The target is a Bacillota protein annotated as a multidrug transporter, and the chain shown may be just one domain of it.

Target sequence: MEDGRFTKQDWKLFKEKLSGWQEAYMDKLNREYMEILNGEGNPSDKFWHLEKRIKTDKRSPGVQLQLTRTDMVWNIIALINNEVISLEDLNGFSDTLKETVDRILA

The site is mostly helical. It offers nonpolar side chains (W74, I77, A78, I104) and polar ones (D71, N81, N82, R103), along with loops at the chain's start and around P61. The binder is a nanobody, numbered sequentially rather than by an antibody scheme.

Starting binder: QVQLQESGGGLVQAGGSLRLSCAASAAVSSMIIYGWYRQAPGKERAAAAAASKRGNTDAADSVKGRFTISRDNAKNTVYLQMNSLKPEDTAVYYCAALYRRPPATIYWGQGTQVTVSS

Predicted structure:
């Protein structure tokens, strides 16, 4: 929001945590990809299934995200909605930010 | 891919009103957050007004009481009603939305210019 309602410390903390959240999410994705390759089916079906998954998953905020301060809350909502993080991952953020996220997701 | 297309921008005198429209290619009833960002000359793009799926609204102090967000599910459109416009409201206004379905990225319109003359 234009009025600077969320603190500079929230923005600093978001930037510090994002890489760890994305690494954990991509670790989960990599395990899912291994299941595709290890499963039943033709090698070509597995190859194209994996290609389709990667093409889709690379668009997730858990894989790549444009960092702008003014989009922080919407990006947090996107991360929660994509199950990259949960509400408890917001521990340490300001009460104002946590309350805003809770209200939007309710 | 979701597309958002704004319309309704233009030149208006201070104290006047405008209504911006945002047509969406996916159901607006599926938006978790929808709203309007604006970018004034020399400033970063930032949210002016937003609403949640359940109707909770949020607005910058500079526009509170003057800007109202709504949506029409049948027309698949999001609206911004802007009243009591000031020269400081001069900006490019962008429709923005976040959908529930993965991949949930923020979708942006191309923007519409609003110019408020004194």
């Amino acid at each position: 929001m234009e009025d600077g309602r969320f603190t500079k410390q929230d923005w600093k903390l978001f930037k510090e945590k994002l890489s760890g959240w994305q690494e954990a999410y991509m670790d989960k994705l990599n395990r899912e990809y291994m299941e595709i390759l290890n499963g039943e089916g033709n090698p070509s079906d597995k190859f194209w299934h994996l290609e389709k998954r990667i093409k889709t998953d690379k668009r997730s905020p858990g894989v790549q995200l444009q960092l702008t301060r003014t989009d922080m809350v919407w990006n947090i909502i996107a991360l929660i909605n994509n199950e990259v993080i949960s509400l408890e991952d917001l521990n340490g953020f300001s009460d104002t930010l946590k309350e805003t996220v809770d209200r939007i997701l309710a | 891919q979701v597309q958002l297309q704004e319309s309704g921008g233009g030149l208006v005198q201070a104290g006047g009103s405008l209504r911006l429209s945002c047509a969406a290619s996916a159901a607006v009833s599926s938006m978790i957050i929808y709203g309007w960002y604006r970018q004034a000359p020399g400033k970063e793009r930032a949210a002016a007004a937003a609403a949640s799926k359940r109707g909770n609204t949020d607005a910058a102090d500079s526009v509170k009481g003057r800007f109202t967000i709504s949506r029409d599910n049948a027309k698949n459109t999001v609206y911004l009603q802007m009243n009591s416009l000031k020269p400081e409201d001069t900006a490019v206004y962008y429709c923005a939305a976040l959908y529930r379905r993965p991949p949930a990225t923020i979708y942006w319109g191309q923007g519409t210019q609003v110019t408020v003359s004194s």

Every structure and binding outcome here is computed rather than measured. Each step mutates the baseline, the best design so far, and is compared with it.

Q: Binder I33 in CDR1 packs against target W74, I77 and I104, and S52 in CDR2 against I104. Would you expect I33L with S52D to destabilise the complex?

A: No, predicted stability stays about the same. L33 keeps W74 and I104, while D52 only grazes I104. Contacts gained and lost elsewhere may cancel out. The baseline stands.

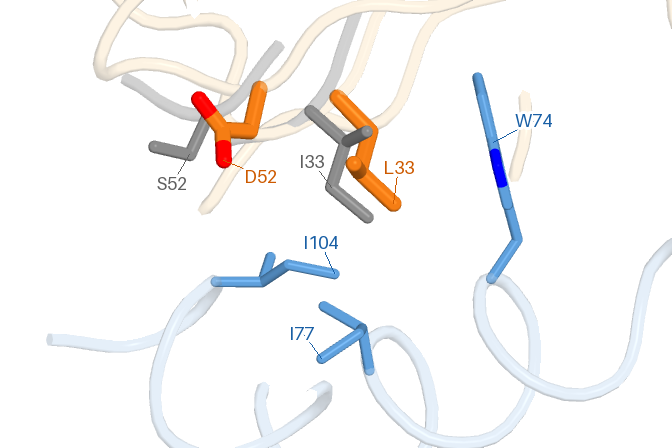
I33L and S52D near target W74, I77 and I104, with old side chains gray, new ones orange and target residues blue. These views use one predicted model apiece and draw its polar contacts as dashes; only those that persist from model to model count as bonds in the text.

Q: In CDR3, the backbone of Y99 hydrogen-bonds to target N81, and Y107 has no steady partner. What do Y99D and Y107M do to affinity?

A: They have no discernible predicted effect, so neither is kept. D99 loses the bond and M107 finds no partner, which suggests these tyrosines contribute little here.

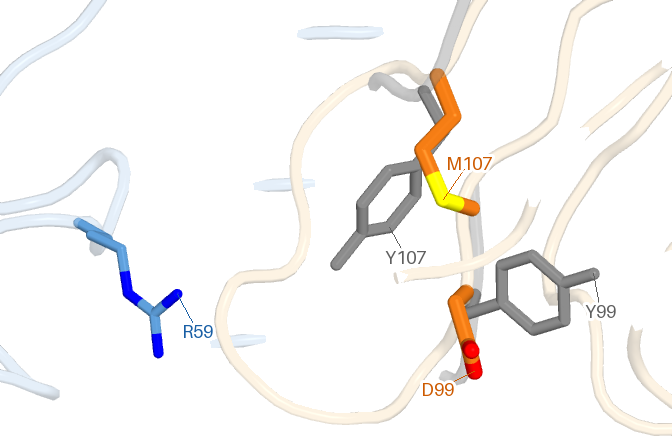
Y99D and Y107M, with target R59.

Q: Binder I33 touches target W74, I77 and I104, while R54 in CDR2 rests on A106 and bonds to its backbone. Could I33L with R54N boost binding?

A: Yes, predicted binding improves, and this becomes the baseline. L33 packs against W74 and I77, and N54 keeps the backbone bond. Binder S52 now bonds to the I104 backbone, and D58 pairs with target R103. A short neutral amide may suit the neighbourhood of R103 better than arginine, though neither mutation is tested alone.

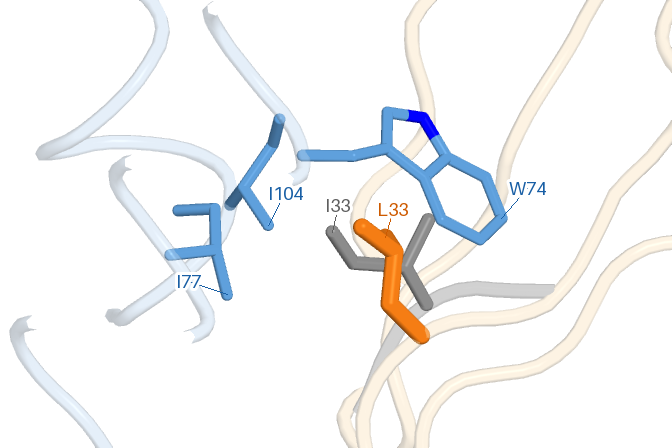
I33L beside target W74, I77 and I104.

Q: Binder L33 contacts target W74 and I77, and the backbone of R100 in CDR3 bonds to N81. Would L33I with R100L destabilise the complex?

A: Yes, the model finds it much less stable. I33 regains I104, but L100 loses the N81 bond, and binder A50 comes off W74. The loop may have loosened, but the contacts hardly explain so large a drop.

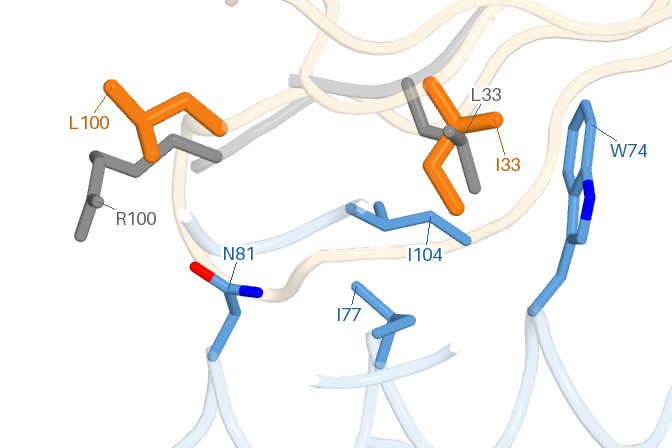
L33I and R100L with target W74, I77, N81 and I104.

Q: Binder L33 and, in CDR3, I106 pack against target W74, which A97 only brushes. How do L33N, A97W and I106E affect affinity?

A: Predicted affinity falls sharply, and no reliable binding geometry emerges. An amide and a charge probably make poor partners for the W74 ring, and the added tryptophan may not fit.

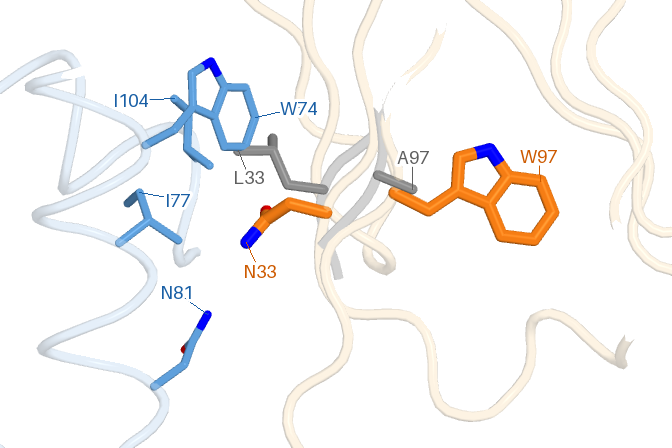
L33N and A97W with target W74, I77, N81 and I104.

Q: I32 in CDR1 lies against target N81, and A104 in CDR3 against P61. Could I32T with A104S strengthen binding?

A: Yes, the predicted gain is large, and both mutations join the baseline. S104 packs against N81 and hydrogen-bonds to it, while its backbone bonds to N82. T32 makes only light contact. A small hydroxyl plausibly satisfies the N81 amide without crowding it, though the credit belongs to the pair.

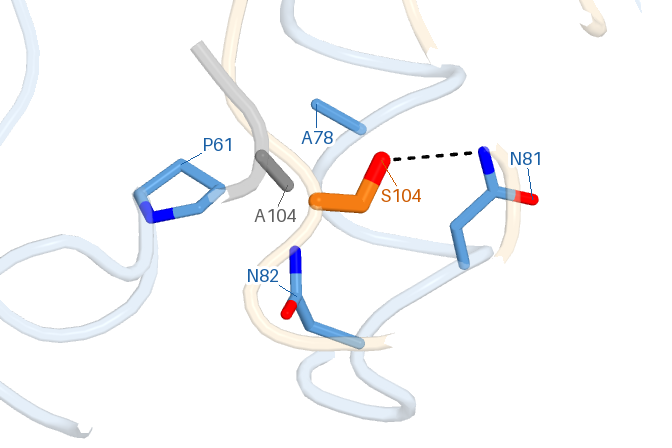
A104S among target P61, A78, N81 and N82.

Q: Binder L33 sits against target W74, I77 and I104, while A97 grazes W74 and Y107 grazes R59. Would you expect L33F, A97V and Y107P to destabilise the complex?

A: Yes, severely, by prediction. F33 keeps the same partners, but V97 and P107 have none, and the binder shifts, losing contacts with target R59, N81 and R103. Extra bulk, or proline's constraint on the backbone, may be responsible.

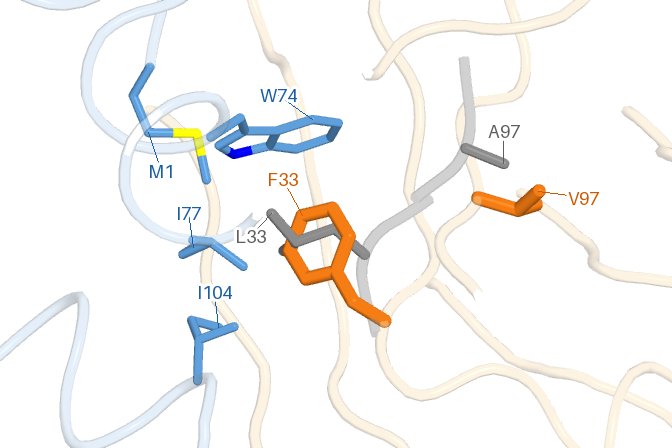
L33F and A97V with target M1, W74, I77 and I104.

Q: Binder A97 lightly touches target W74, and Y99 lightly touches N81. What is the effect of A97D with Y99K on affinity?

A: Computed affinity drops steeply. The K99 backbone bonds to N81, but the binder moves, and its framework Y37 stops packing against W74. D97 has no steady target contact, so its charge may act by disturbing the base of CDR3.

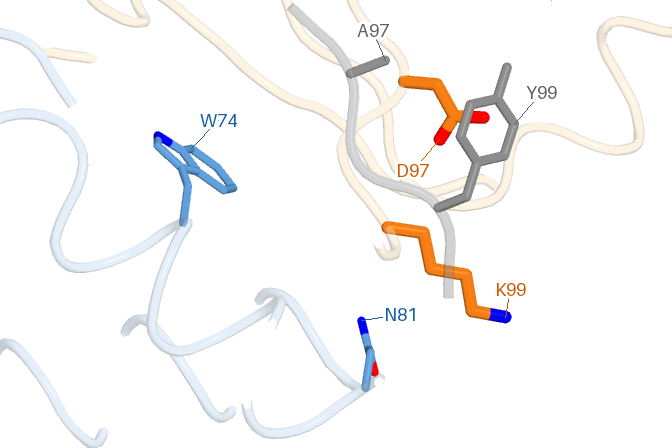
Y99K and A97D near target W74 and N81.

Q: D58 in CDR2 forms a salt bridge with target R5. In CDR3, L98 contacts W74, I77 and A78, and R100 rests on N81. Could D58Y, L98V and R100Y boost binding?

A: Yes, modelled binding improves, and all three are carried forward. Y58 spreads across target M1, R103 and I104, V98 keeps only A78, and Y100 just reaches N81. Binder T32 and A50 now pack against I77 and W74. The broad ring may offer more than the salt bridge did, and the smaller valine may let its neighbours settle.

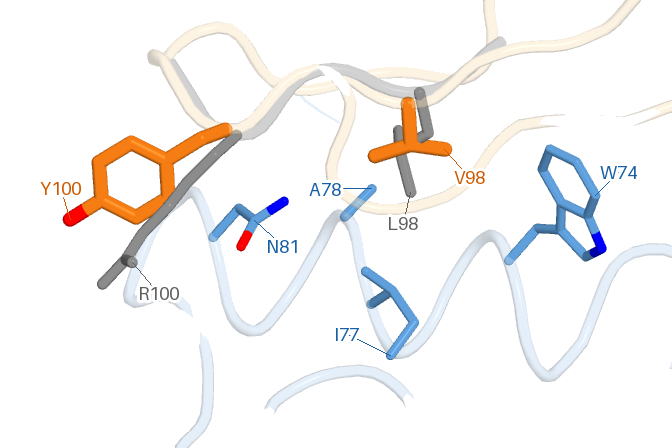
L98V and R100Y with target W74, I77, A78 and N81.

Q: Y34 in CDR1 skims target W74, while in CDR3, V98 packs against A78 and P102 against N82. Would Y34I, V98I and P102N destabilise the complex?

A: Yes, predicted stability is far lower. I34 still skims W74 and I98 adds W74 and I77, but N102 loses N82, and binder Y99 loses its bond to N81. Removing proline may relax the loop, outweighing any extra packing.

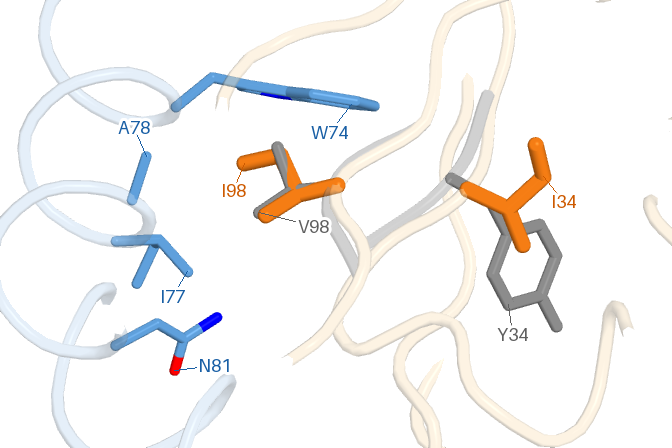
V98I and Y34I with target W74, I77, A78 and N81.

Q: Binder S104 fits against target A78 and bonds to N81 and N82, while T105 brushes R59, P61 and A78. How do S104A and T105I change affinity?

A: The predicted loss is large. A104 keeps the backbone bond to N82 but has no hydroxyl for N81, and I105 makes only glancing contacts. Binder P103 also leaves target T56 and S60, so the hydroxyl may help position the loop.

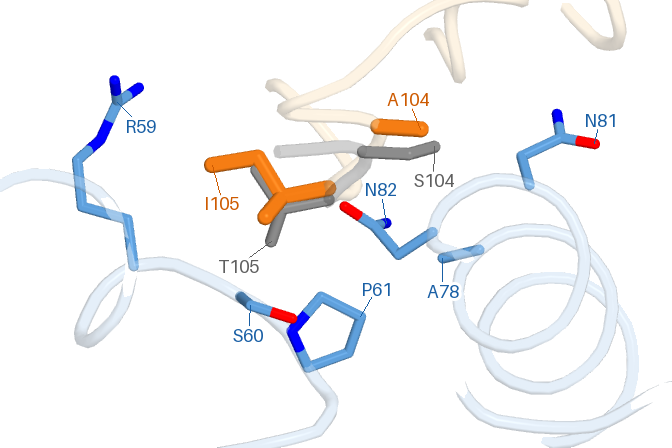
S104A and T105I with target R59, P61, A78, N81 and N82.

Q: N56 in CDR2 bonds to the backbone of target R103, and S104 bonds to N81 and N82. Could N56S with S104A improve binding?

A: No, it is predicted to be much weaker. S56 loses the R103 bond, A104 loses the N81 bond, and P103 again leaves T56 and S60. The repeat points toward S104, although N56 may matter too.

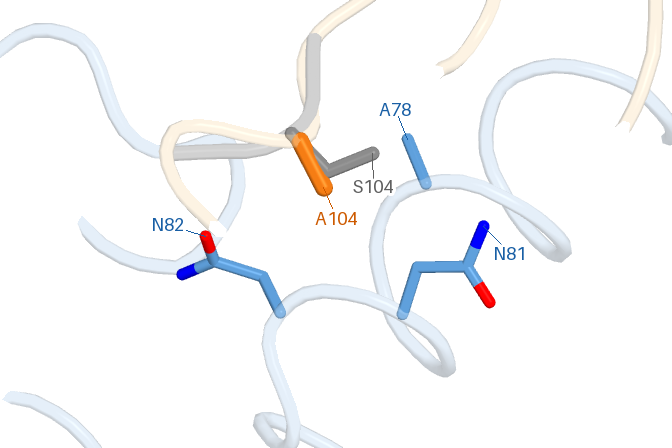
S104A beside target A78, N81 and N82.

Q: In CDR2, A59 grazes target E2. In CDR3, A96 packs against W74 and T105 brushes R59, P61 and A78. Would you expect A59T, A96D and T105S to destabilise the complex?

A: Yes, greatly, according to the model, which cannot place this binder with confidence. A96D is the likeliest cause, since burying a carboxylate against tryptophan strips away its water with little in return.

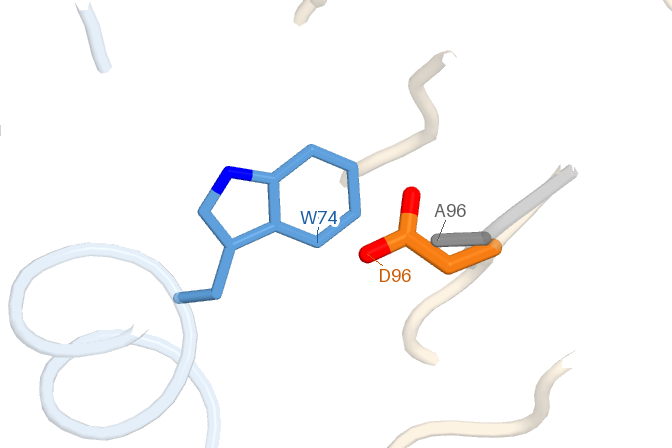
A96D near target W74, with the variant laid onto the baseline's pose.

Q: Binder Y58 covers target M1, R103 and I104, and P103 in CDR3 lies against T56, R59 and S60. What do Y58E and P103L do to affinity?

A: Predicted affinity decreases. E58 keeps M1 and forms salt bridges with R5 and R103, but gives up I104. L103 loses T56, and binder S104 comes off A78. Exposed charge pairs apparently fail to repay the lost packing and proline rigidity.

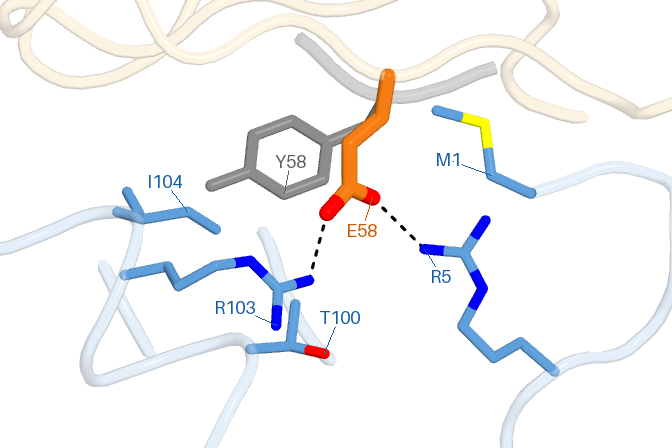
Y58E with target M1, R5, T100, R103 and I104.

Q: G35 in CDR1 just meets target W74, and S104 nestles against A78, N81 and N82. Could G35S with S104Y boost binding?

A: No, predicted binding is far poorer, with no dependable pose. Tyrosine keeps a hydroxyl but carries it on a ring probably too large for this spot. Serine at 35 may also crowd W74.

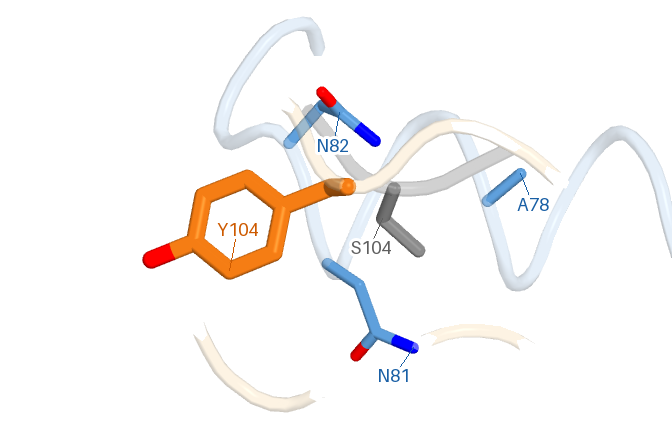
S104Y with target A78, N81 and N82.

Q: Binder L33 contacts target W74 and I104, S104 bonds to N81 and N82, and I106 contacts D71 and W74. Would L33D, S104D and I106L destabilise the complex?

A: Yes, the predicted loss is severe, and the binder's placement is uncertain. I106L is chemically mild, so suspicion falls on the aspartates, which would bring charge to the nonpolar patch and to A78.

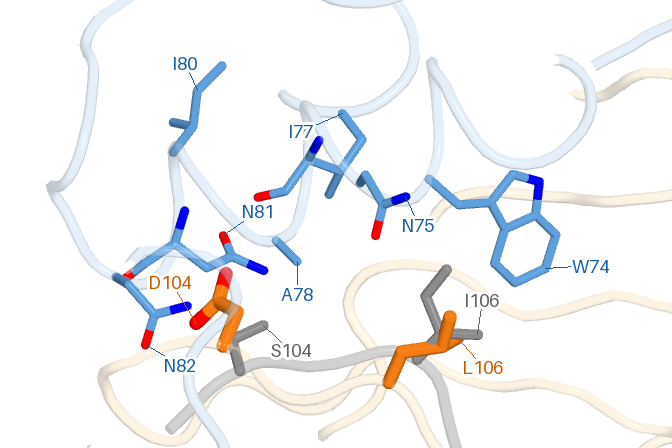
S104D and I106L near target W74, A78, N81 and N82, with the variant laid onto the baseline's pose.

Q: Binder Y34 skims target W74, S104 bonds to N81 and N82, and T105 brushes R59, P61 and A78. How do Y34R, S104A and T105M affect affinity?

A: Computed affinity falls a long way, and no trustworthy pose remains. The hydroxyl at 104 is gone again, and arginine at 34 or methionine at 105 may add to the disruption.

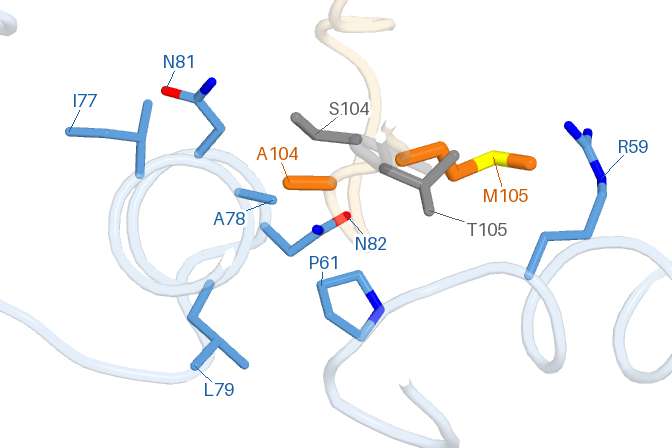
S104A and T105M near target R59, P61, A78, N81 and N82, with the variant laid onto the baseline's pose.

Q: Binder L33 packs against target W74 and I104, and S104 bonds to N81 and N82. Could L33R with S104N strengthen binding?

A: No, binding is predicted to weaken greatly, with no convincing arrangement. Arginine likely suits the nonpolar patch poorly, and asparagine, though able to hydrogen-bond, may be too big to replace serine.

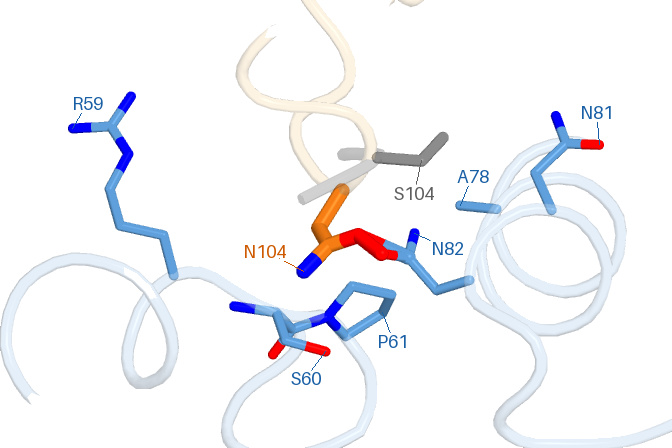
S104N with target R59, P61, A78, N81 and N82.

Q: Binder L33 lies on target W74 and I104, Y58 on M1, R103 and I104, and S104 on A78 and N81. Would you expect L33R, Y58D and S104N to destabilise the complex?

A: Yes, predicted stability is far lower, again without a reliable pose. Restoring the starting aspartate at 58 does not rescue the other two mutations, and its own effect cannot be separated out.

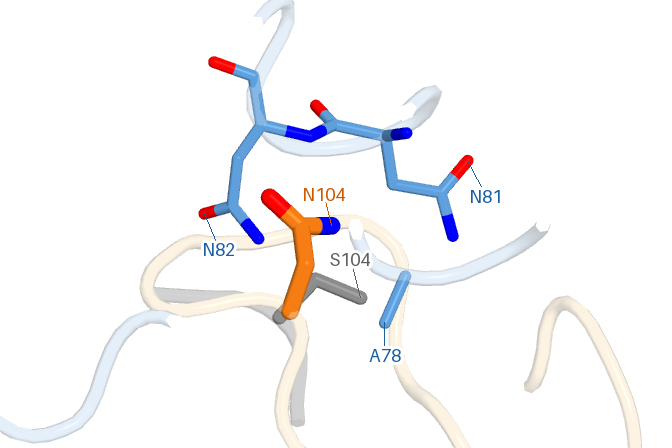
S104N near target A78, N81 and N82, with the variant laid onto the baseline's pose.

The best design overall comes from the ninth step and carries I32T, I33L, R54N, D58Y, L98V, R100Y and A104S. It is predicted to bind far better than the starting nanobody, with a confidently modelled interface.

Final binder: QVQLQESGGGLVQAGGSLRLSCAASAAVSSMTLYGWYRQAPGKERAAAAAASKNGNTYAADSVKGRFTISRDNAKNTVYLQMNSLKPEDTAVYYCAAVYYRPPSTIYWGQGTQVTVSS

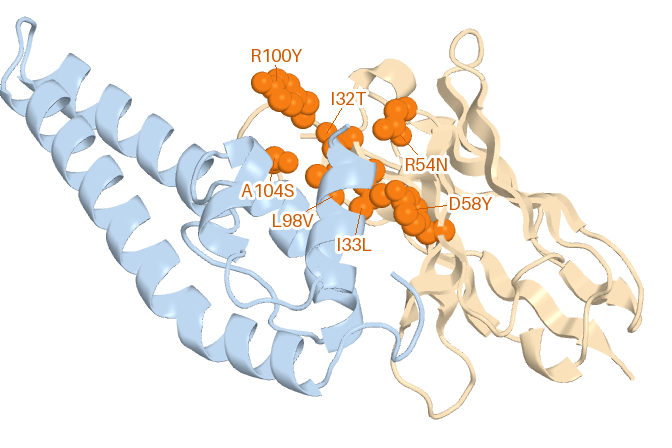
The final complex, with the target pale blue, the binder pale orange and side chains that differ from the start as orange spheres.

What does this target want? The predictions favor a close, largely nonpolar cover for target W74, I77, A78 and I104. Binder L33 and I106 supply aliphatic side chains, Y37 a ring, and A50, A96 and V98 compact packing. Y58 extends that cover across target M1, R103 and I104.

Around this patch, they favor small, neutral hydrogen-bonding groups: binder T32 and S104 toward target N81, and N54 and N56 toward the R103 backbone. Binder P102 and P103 hold CDR3 against target N82 and the stretch from T56 to S60.

They disfavor charged or polar residues at binder 33, charge at 96 and 106, anything larger than alanine at 97, and losing either proline. Every variant that replaces S104 is predicted to be far worse. Because the mutations always come in groups, these preferences remain inferences about each single position.